The target is a MerR family transcriptional regulator from Burkholderiales, or possibly one domain of it. The site is mostly helical and mixes arginines with an aspartate and a hydrophobic patch.

Target sequence: MSTHFYTPPDVLEAQALSLEELARACRMDSHWVIERVSTGILQCDAGCDAQNLSAHTSWRFSTHTVIRARRIADLERIFDADPQLAALTADLMEEVRQLRKQIKA

Starting antibody Fv: VH: QVQLQQSGAEVKKPGSSVKVSCKASGGSSRIGSISWVRQAPGQGLEWMGGIMHLLDRENYAQKFQGRVTITADESTSTAYMELSSLRSEDTAVYYCAQIDDKDNIFAYWGKGTLVTVSS VL: SYVLTQPPSASGTPGQRVAISCSGSNSSLGGASLHWYQQLPGAAPKLLIYSSTNRASGVPDRFSGSNSGTSASLAISRLQSEDEADYYCAAYDKILIIGVFGGGTKVTVL

The predicted pose of the binder on its target:
Amino acid sequence: MSTHFYTPPDVLEAQALSLEELARACRMDSHWVIERVSTGILQCDAGCDAQNLSAHTSWRFSTHTVIRARRIADLERIFDADPQLAALTADLMEEVRQLRKQIKA
Amino acid sequence: QVQLQQSGAEVKKPGSSVKVSCKASGGSSRIGSISWVRQAPGQGLEWMGGIMHLLDRENYAQKFQGRVTITADESTSTAYMELSSLRSEDTAVYYCAQIDDKDNIFAYWGKGTLVTVSS
Amino acid sequence: SYVLTQPPSASGTPGQRVAISCSGSNSSLGGASLHWYQQLPGAAPKLLIYSSTNRASGVPDRFSGSNSGTSASLAISRLQSEDEADYYCAAYDKILIIGVFGGGTKVTVL
Repeated sequence: MSTHFYTPPDVLEAQALSLEELARACRMDSHWVIERVSTGILQCDAGCDAQNLSAHTSWRFSTHTVIRARRIADLERIFDADPQLAALTADLMEEVRQLRKQIKA
Repeated sequence: QVQLQQSGAEVKKPGSSVKVSCKASGGSSRIGSISWVRQAPGQGLEWMGGIMHLLDRENYAQKFQGRVTITADESTSTAYMELSSLRSEDTAVYYCAQIDDKDNIFAYWGKGTLVTVSS
Repeated sequence: SYVLTQPPSASGTPGQRVAISCSGSNSSLGGASLHWYQQLPGAAPKLLIYSSTNRASGVPDRFSGSNSGTSASLAISRLQSEDEADYYCAAYDKILIIGVFGGGTKVTVL
């Protein structure tokens, strides 16, 4: 009796975006997205093979990642923010939004 | 290219309120940062206030503080300006303008909404 | 509070050069940060020159801008009848969320 190894595929939301779609939603080029994924600022949510860096045509991004990426892109563009600072700021903004929902609910 | 569609002309009585809408389409279709600017007949442009939706911040010109409220709904890409306690001198064309925050400019303009305040 | 001052009018004949000044009320904002908007009769304003010297997309090269100190200048060379419009200098501050317009200059083509 051997138990294998098979892991279910990742499941994406119905509105997952490709690399090119995410770049367009951020008003950035695809290189911007690739670079932010490679540095860990953005997470590729599916289709991401760590062993095949050139397979980014299969990359997919969840709605949460899309919203966060757009905020990061806006912060970088508007304030000339360092990418790490933009990512930190976007995460703080999301936390503030969540706390405000709790107060008003 | 971004296009801003404003709600239609309105006729109002003194003391009432008006709410003008501004819907963004084209380009990214995000509402972003919006200012409201009015122009009375034969007069110049007058900045009323604006909203920076990214940071959930707004500000108003001192002249309008307490009478104007600017809001935005990102899900519909629509901004709103509500002006209360209307007077005859509030008769004007009301423009929305989308801000390009990077360059600090009023980049795209709606066609304007005529609000007439009369008895 | 910050004020932008323009002459109320300027005029020229076709082919001439017309220049419009815009002066800021203090040194808190330099002339390089001023913008120019054109408003044709019956139309919404549109961006003409941004950051005092940069032409917006589609703006003819006979429109030019310059700055010095707290002031900016818009020049229209080879004046044409379609240049008859109101011209506004303006500023915006994304940190404070504050906009300011000058009083506007009516350009008449004689």

Numbering is sequential along each chain, and binder residues are marked VH or VL. Each mutant is built on the best design so far, the working design. All structures and outcomes here are computed predictions, untested by experiment.

## VH L54Y/L55I/D101Y

Q: If VH L54Y/L55I/D101Y were the only change, would binding remain the same?

A: No, it is predicted to decrease. The original CDR-H2 leucines rest against a surface including target L75, F79 and M93, while VH D101 meets target I78. The mutant cannot be placed reliably, leaving the cause open.

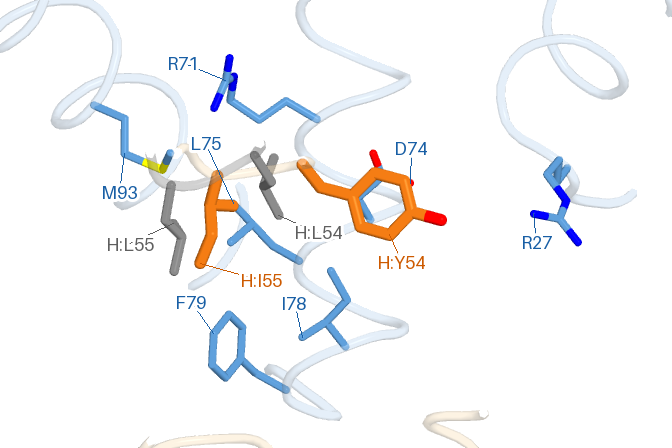
VH L54Y/L55I, with old side chains gray, new ones orange and target residues, including L75, F79 and M93, blue. Throughout, dashed lines are the polar contacts of just the one model drawn; the text goes by what most predictions agree on, which may be fewer bonds.

## VH H53E/L54V/L55V

Q: Does VH H53E/L54V/L55V bind less or more avidly than the working design?

A: Far more avidly, by prediction. VH H53 has no steady partner, whereas the glutamate forms a salt bridge and a backbone hydrogen bond with target R97. VH V54 still packs against target R71, D74 and L75 and adds a backbone hydrogen bond with R97, while VH V55 only grazes the surface.

VH D56 and E74 gain salt bridges to target R97 and R71 respectively, though VH K102 loses its bridge and VL K94 its hydrogen bond. The smaller valines may let the loop settle where its acids can reach the arginines. All three substitutions carry forward.

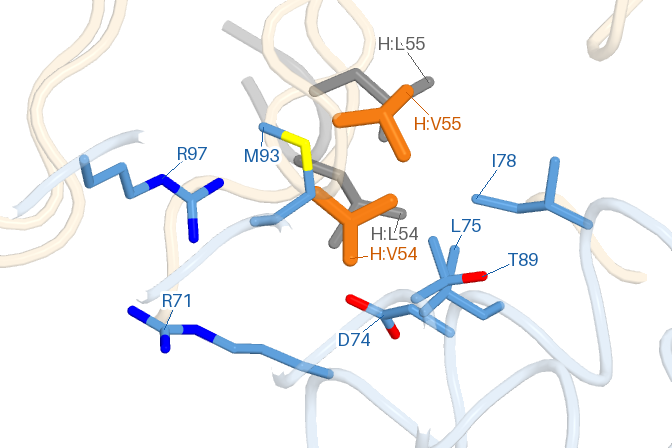
VH L54V/L55V beside target L75, M93 and R97.

## VH R30N/V54F

Q: Does VH R30N/V54F raise binding?

A: It doesn't; predicted binding drops sharply. In the working design, VH R30 pairs with target D74, and VH V54 lies against the same helix. Phenylalanine may be too bulky there, but no dependable structure confirms this.

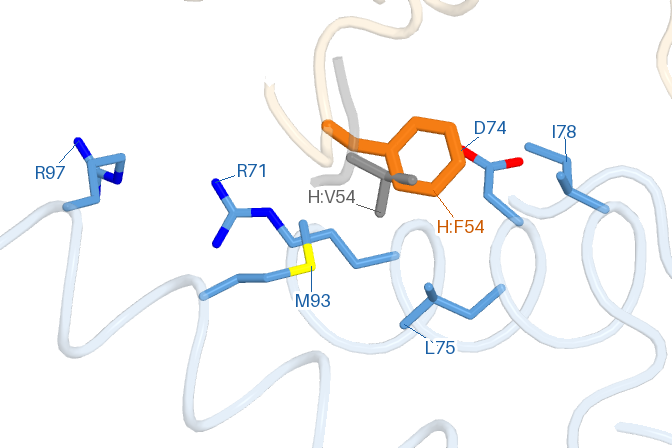
VH V54F beside target R71, D74 and L75.

## VH S33A/E53Q/V54L

Q: Does VH S33A/E53Q/V54L strengthen binding?

A: No, modelled binding gets much weaker, with no clear docking position. VH S33 only brushes target I78, so likelier causes are removing the charge that pairs VH E53 with target R97 and enlarging the neighbouring valine.

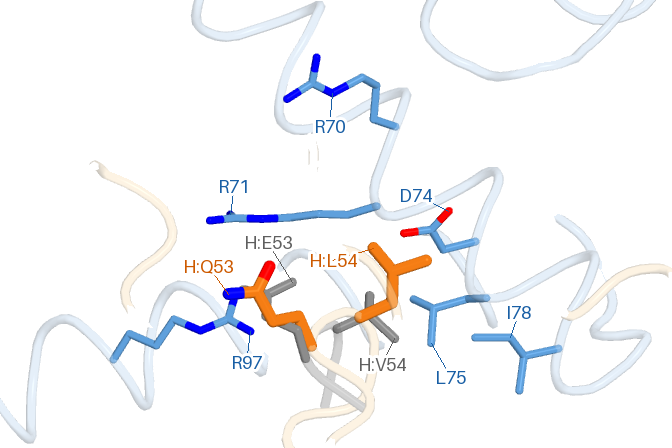
VH E53Q/V54L, overlaid on the working design's pose, near target D74, L75 and R97.

## VH E53A/V54L/V55F

Q: If the binder carried VH E53A/V54L/V55F, would binding get stronger?

A: No, it is expected to weaken greatly. Alanine cannot keep the salt bridge to target R97, and larger replacements for both valines may crowd target L75. The new contacts are uncertain.

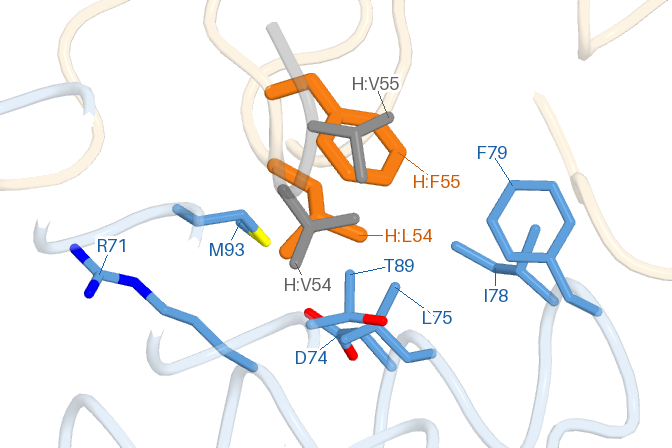
VH V54L/V55F beside target L75, F79 and M93.

## VH R30W and VL I95M

Q: With only VH R30W and VL I95M changed, would binding remain the same?

A: Yes, roughly, in the prediction. Tryptophan trades the salt bridge with target D74 for packing against R27, and stays against target R70 without arginine's repulsion. VL M95 keeps target F79 but loses I78. VH Q98 gains a hydrogen bond to target R27, while VH D100 and D101 lose salt bridges. Gains and losses may cancel, and neither substitution is kept.

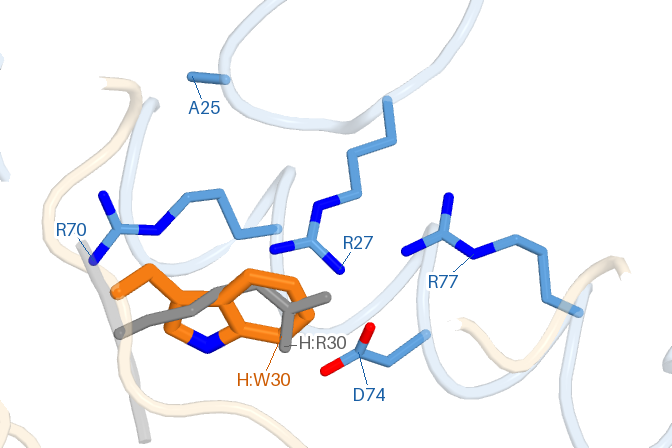
VH R30W beside target R27, R70 and D74.

## VH S28N/D56T

Q: Does VH S28N/D56T bind less or more avidly?

A: Much less avidly, as modelled, and its placement is unclear. VH S28 hardly reaches the target, but VH D56 pairs with target R97 and R100 and leans on M93. Losing that negative charge is the likelier cost.

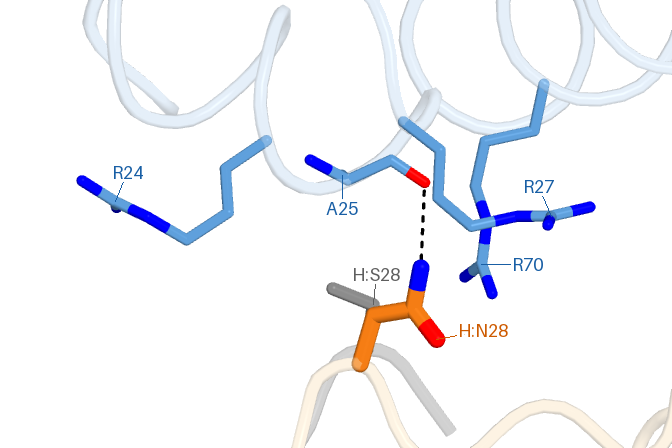
VH S28N near target A25 and R70.

## VH S33A/D101L

Q: Does VH S33A/D101L raise binding?

A: It doesn't; computed binding falls steeply, and no convincing complex emerges. VH S33 makes little contact, whereas VH D101 in CDR-H3 forms salt bridges with target R27 and R77. Leucine cannot replace those, which may explain the loss.

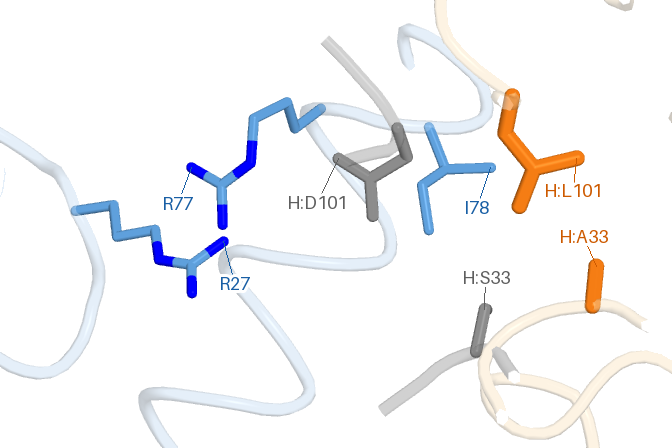
VH S33A/D101L with target R27, R77 and I78.

## VH S28W/S29W/D101W

Q: Does VH S28W/S29W/D101W strengthen binding?

A: No, predicted binding gets far weaker. Two serines that skim target R70 become bulky rings, as does the aspartate facing target R27 and R77. Crowding and lost charge are both plausible, though the bound geometry is unresolved.

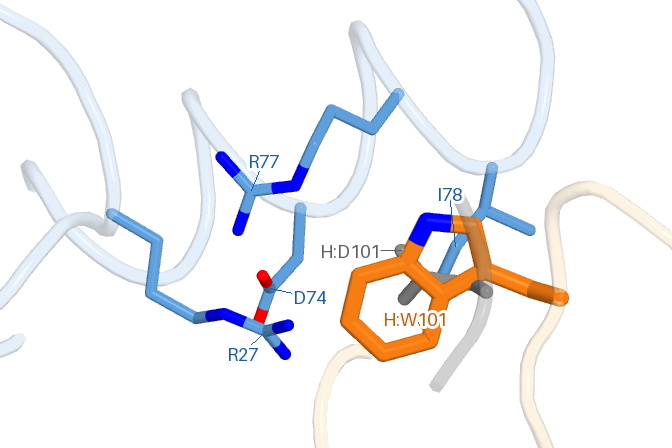
VH D101W beside target R27, R77 and I78.

## VH S29I/M52G/D101K

Q: If the binder carried VH S29I/M52G/D101K, would binding get stronger?

A: No, it is predicted to weaken severely, with no trustworthy fit. VH S29 is peripheral, but glycine removes the VH M52 side chain that covers target I78 and F79. Lysine at VH 101 may also repel the arginines that aspartate attracts.

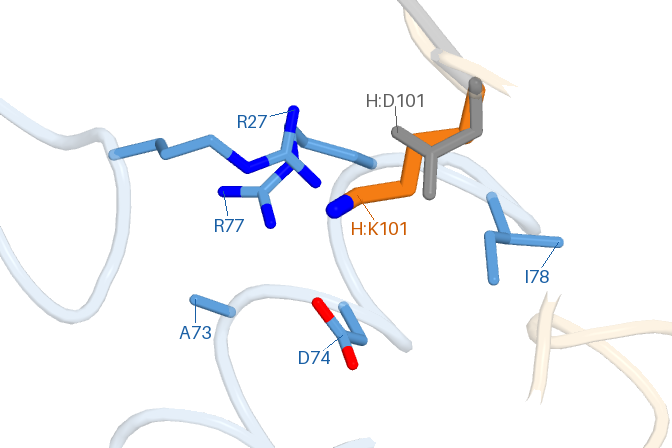
VH D101K, overlaid on the working design's pose, near target R27 and R77.

## VH S28N/K102R

Q: If VH S28N/K102R were the only difference, would binding remain the same?

A: No, it is predicted to increase. VH N28 turns a glancing contact into a backbone hydrogen bond with target R70. Unlike the unengaged lysine, VH R102 lies against target R27 and R77, perhaps because flat guanidinium groups can stack despite their like charges. Both substitutions join the working design, which also points to VH D56T as the problem in the earlier pairing.

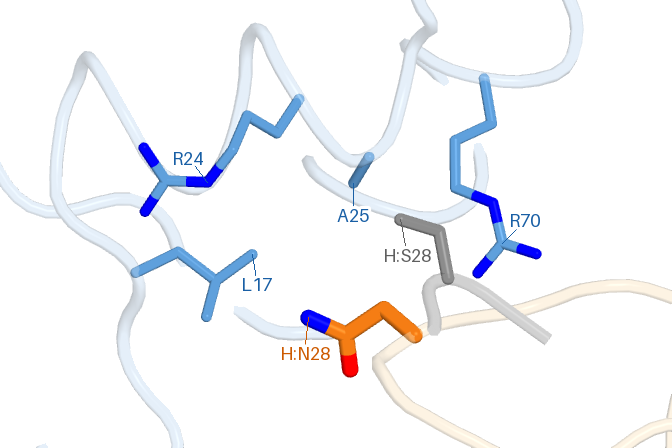
VH S28N with target R24, A25 and R70.

## VH S33G/V55P/D56N

Q: Does VH S33G/V55P/D56N bind less or more avidly?

A: Far less avidly, by prediction, with no settled orientation. Asparagine resembles VH D56 in shape but lacks its charge for target R97 and R100. Glycine and proline replace residues in light contact and might disturb the loops.

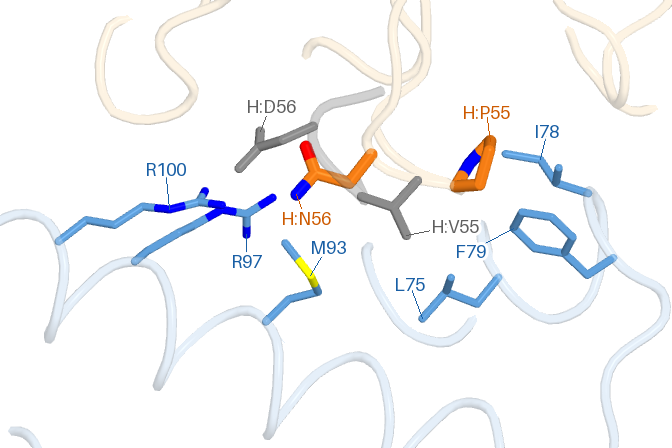
VH V55P/D56N, overlaid on the working design's pose, near target M93, R97 and R100.

## VH R30H/R57K and VL L34K

Q: Does VH R30H/R57K with VL L34K raise binding?

A: It doesn't; modelled binding is about flat. Histidine stays against target R70 without the charge repulsion, but the salt bridge to target D74 becomes a hydrogen bond, possibly an even trade. The other two positions have no lasting target contact before or after. Nothing is kept.

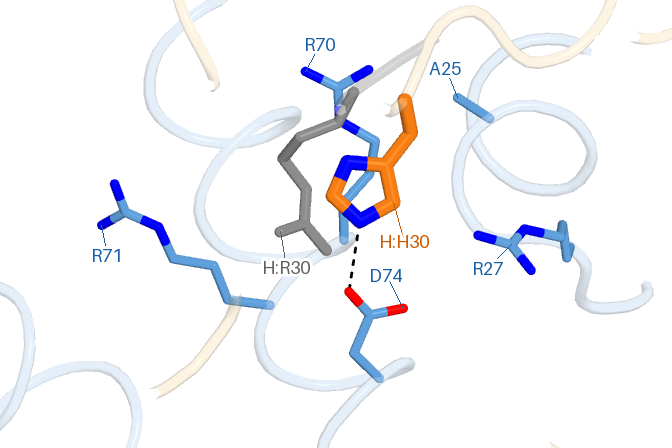
VH R30H beside target R70 and D74.

## VH R30H/N104G/I105Y

Q: Does VH R30H/N104G/I105Y strengthen binding?

A: Yes, it strengthens predicted binding. Histidine makes the same trade, and VH 104 and 105 have no steady hold on the target in either form. VL K94 gains a hydrogen bond to the backbone of target I78, and VL I95 packs against that residue. Target R27 loses both its bridge to VH D100 and its repulsion with VH R102. CDR-H3 may shift, but direct contacts don't explain the gain. All three substitutions carry forward.

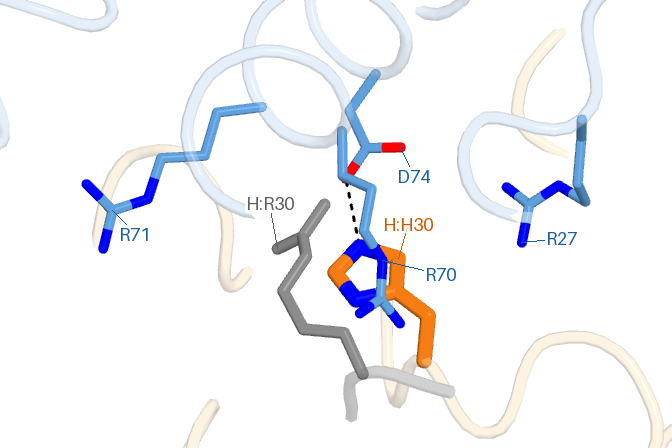
VH R30H with target R27, R70 and D74.

## VH R57K and VL A32V

Q: If the binder carried VH R57K and VL A32V, would binding get stronger?

A: No, it is expected to stay about the same. Neither position engages the target before or after, although framework residue VH E74 picks up a salt bridge to target R97. The working design is unchanged.

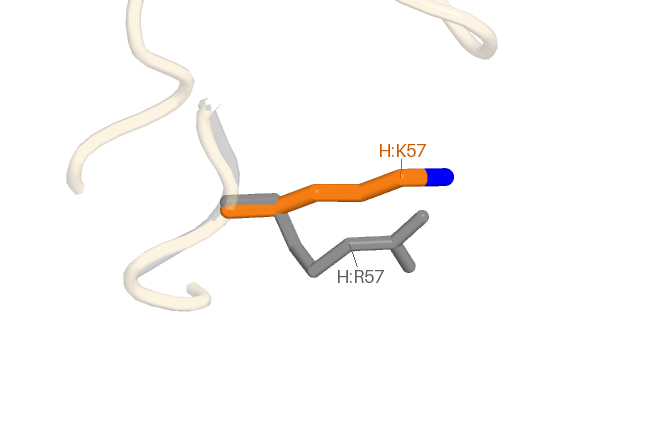
VH R57K, with no target residue close enough to draw.

## VH D101E and VL K94R

Q: With only VH D101E and VL K94R changed, would binding remain the same?

A: No, it is predicted to decrease greatly. VH D101 pairs with target R77, and VL K94 hydrogen bonds to the backbone of target R77 and I78. Both charges survive, suggesting that length and shape matter, though the mutant's arrangement is too uncertain to tell.

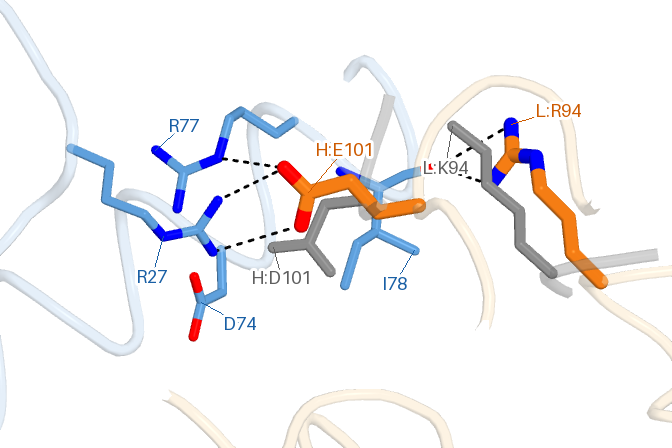
VH D101E and VL K94R near target R77 and I78.

## VH V54L/V55L/D101E

Q: Does VH V54L/V55L/D101E bind less or more avidly?

A: Much less avidly, as computed. The leucines pack more widely, against target I78, F79 and M93, and VH E101 keeps the aspartate's contacts. However, target R97 loses its salt bridge with VH E53 and its backbone hydrogen bonds with VH 53 and 54. Extra hydrophobic contact apparently cannot repay that loss.

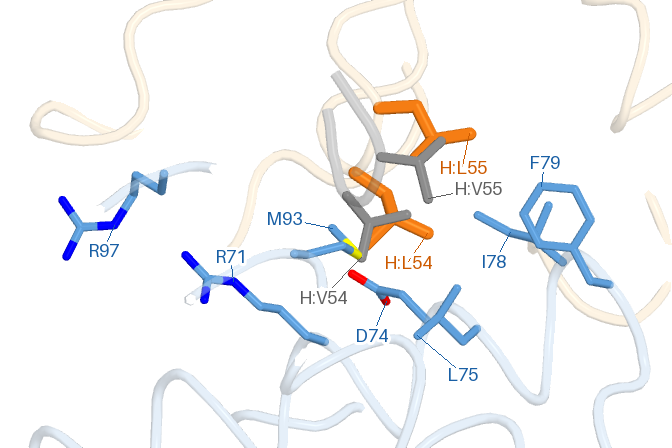
VH V54L/V55L beside target F79, M93 and R97.

## What this target wants

The best design carries VH S28N/R30H/H53E/L54V/L55V/K102R/N104G/I105Y with VL unchanged. It is predicted to bind far better than the start, and its interface is modelled with moderate confidence.

Final sequence: VH: QVQLQQSGAEVKKPGSSVKVSCKASGGNSHIGSISWVRQAPGQGLEWMGGIMEVVDRENYAQKFQGRVTITADESTSTAYMELSSLRSEDTAVYYCAQIDDRDGYFAYWGKGTLVTVSS VL: SYVLTQPPSASGTPGQRVAISCSGSNSSLGGASLHWYQQLPGAAPKLLIYSSTNRASGVPDRFSGSNSGTSASLAISRLQSEDEADYYCAAYDKILIIGVFGGGTKVTVL

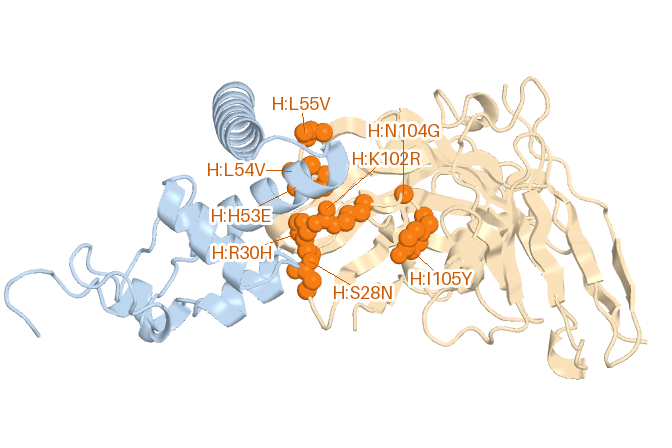
The final complex, with the target pale blue, the binder pale orange and substituted side chains as orange spheres.

The predictions favor acids facing the target's arginines: VH E53 at R97, VH D56 at R97 and R100, VH E74 at R71, and VH D101 at R77. They also favor compact valines at VH 54 and 55, which seem to leave target R97 within reach. Hydrophobic VH M52 and VL I95 cover target I78 and F79, while VL K94 bonds to the adjacent backbone.

Around this core, VH N28 with R102 is favored, as is VH H30 with G104 and Y105. VH 30 looks tolerant, accepting arginine, histidine or tryptophan against target R70.

The predictions argue against enlarging VH 54 and 55, neutralizing VH 53 or 56, or replacing VH D101. Because every mutant combines substitutions, these preferences for single positions remain inferences.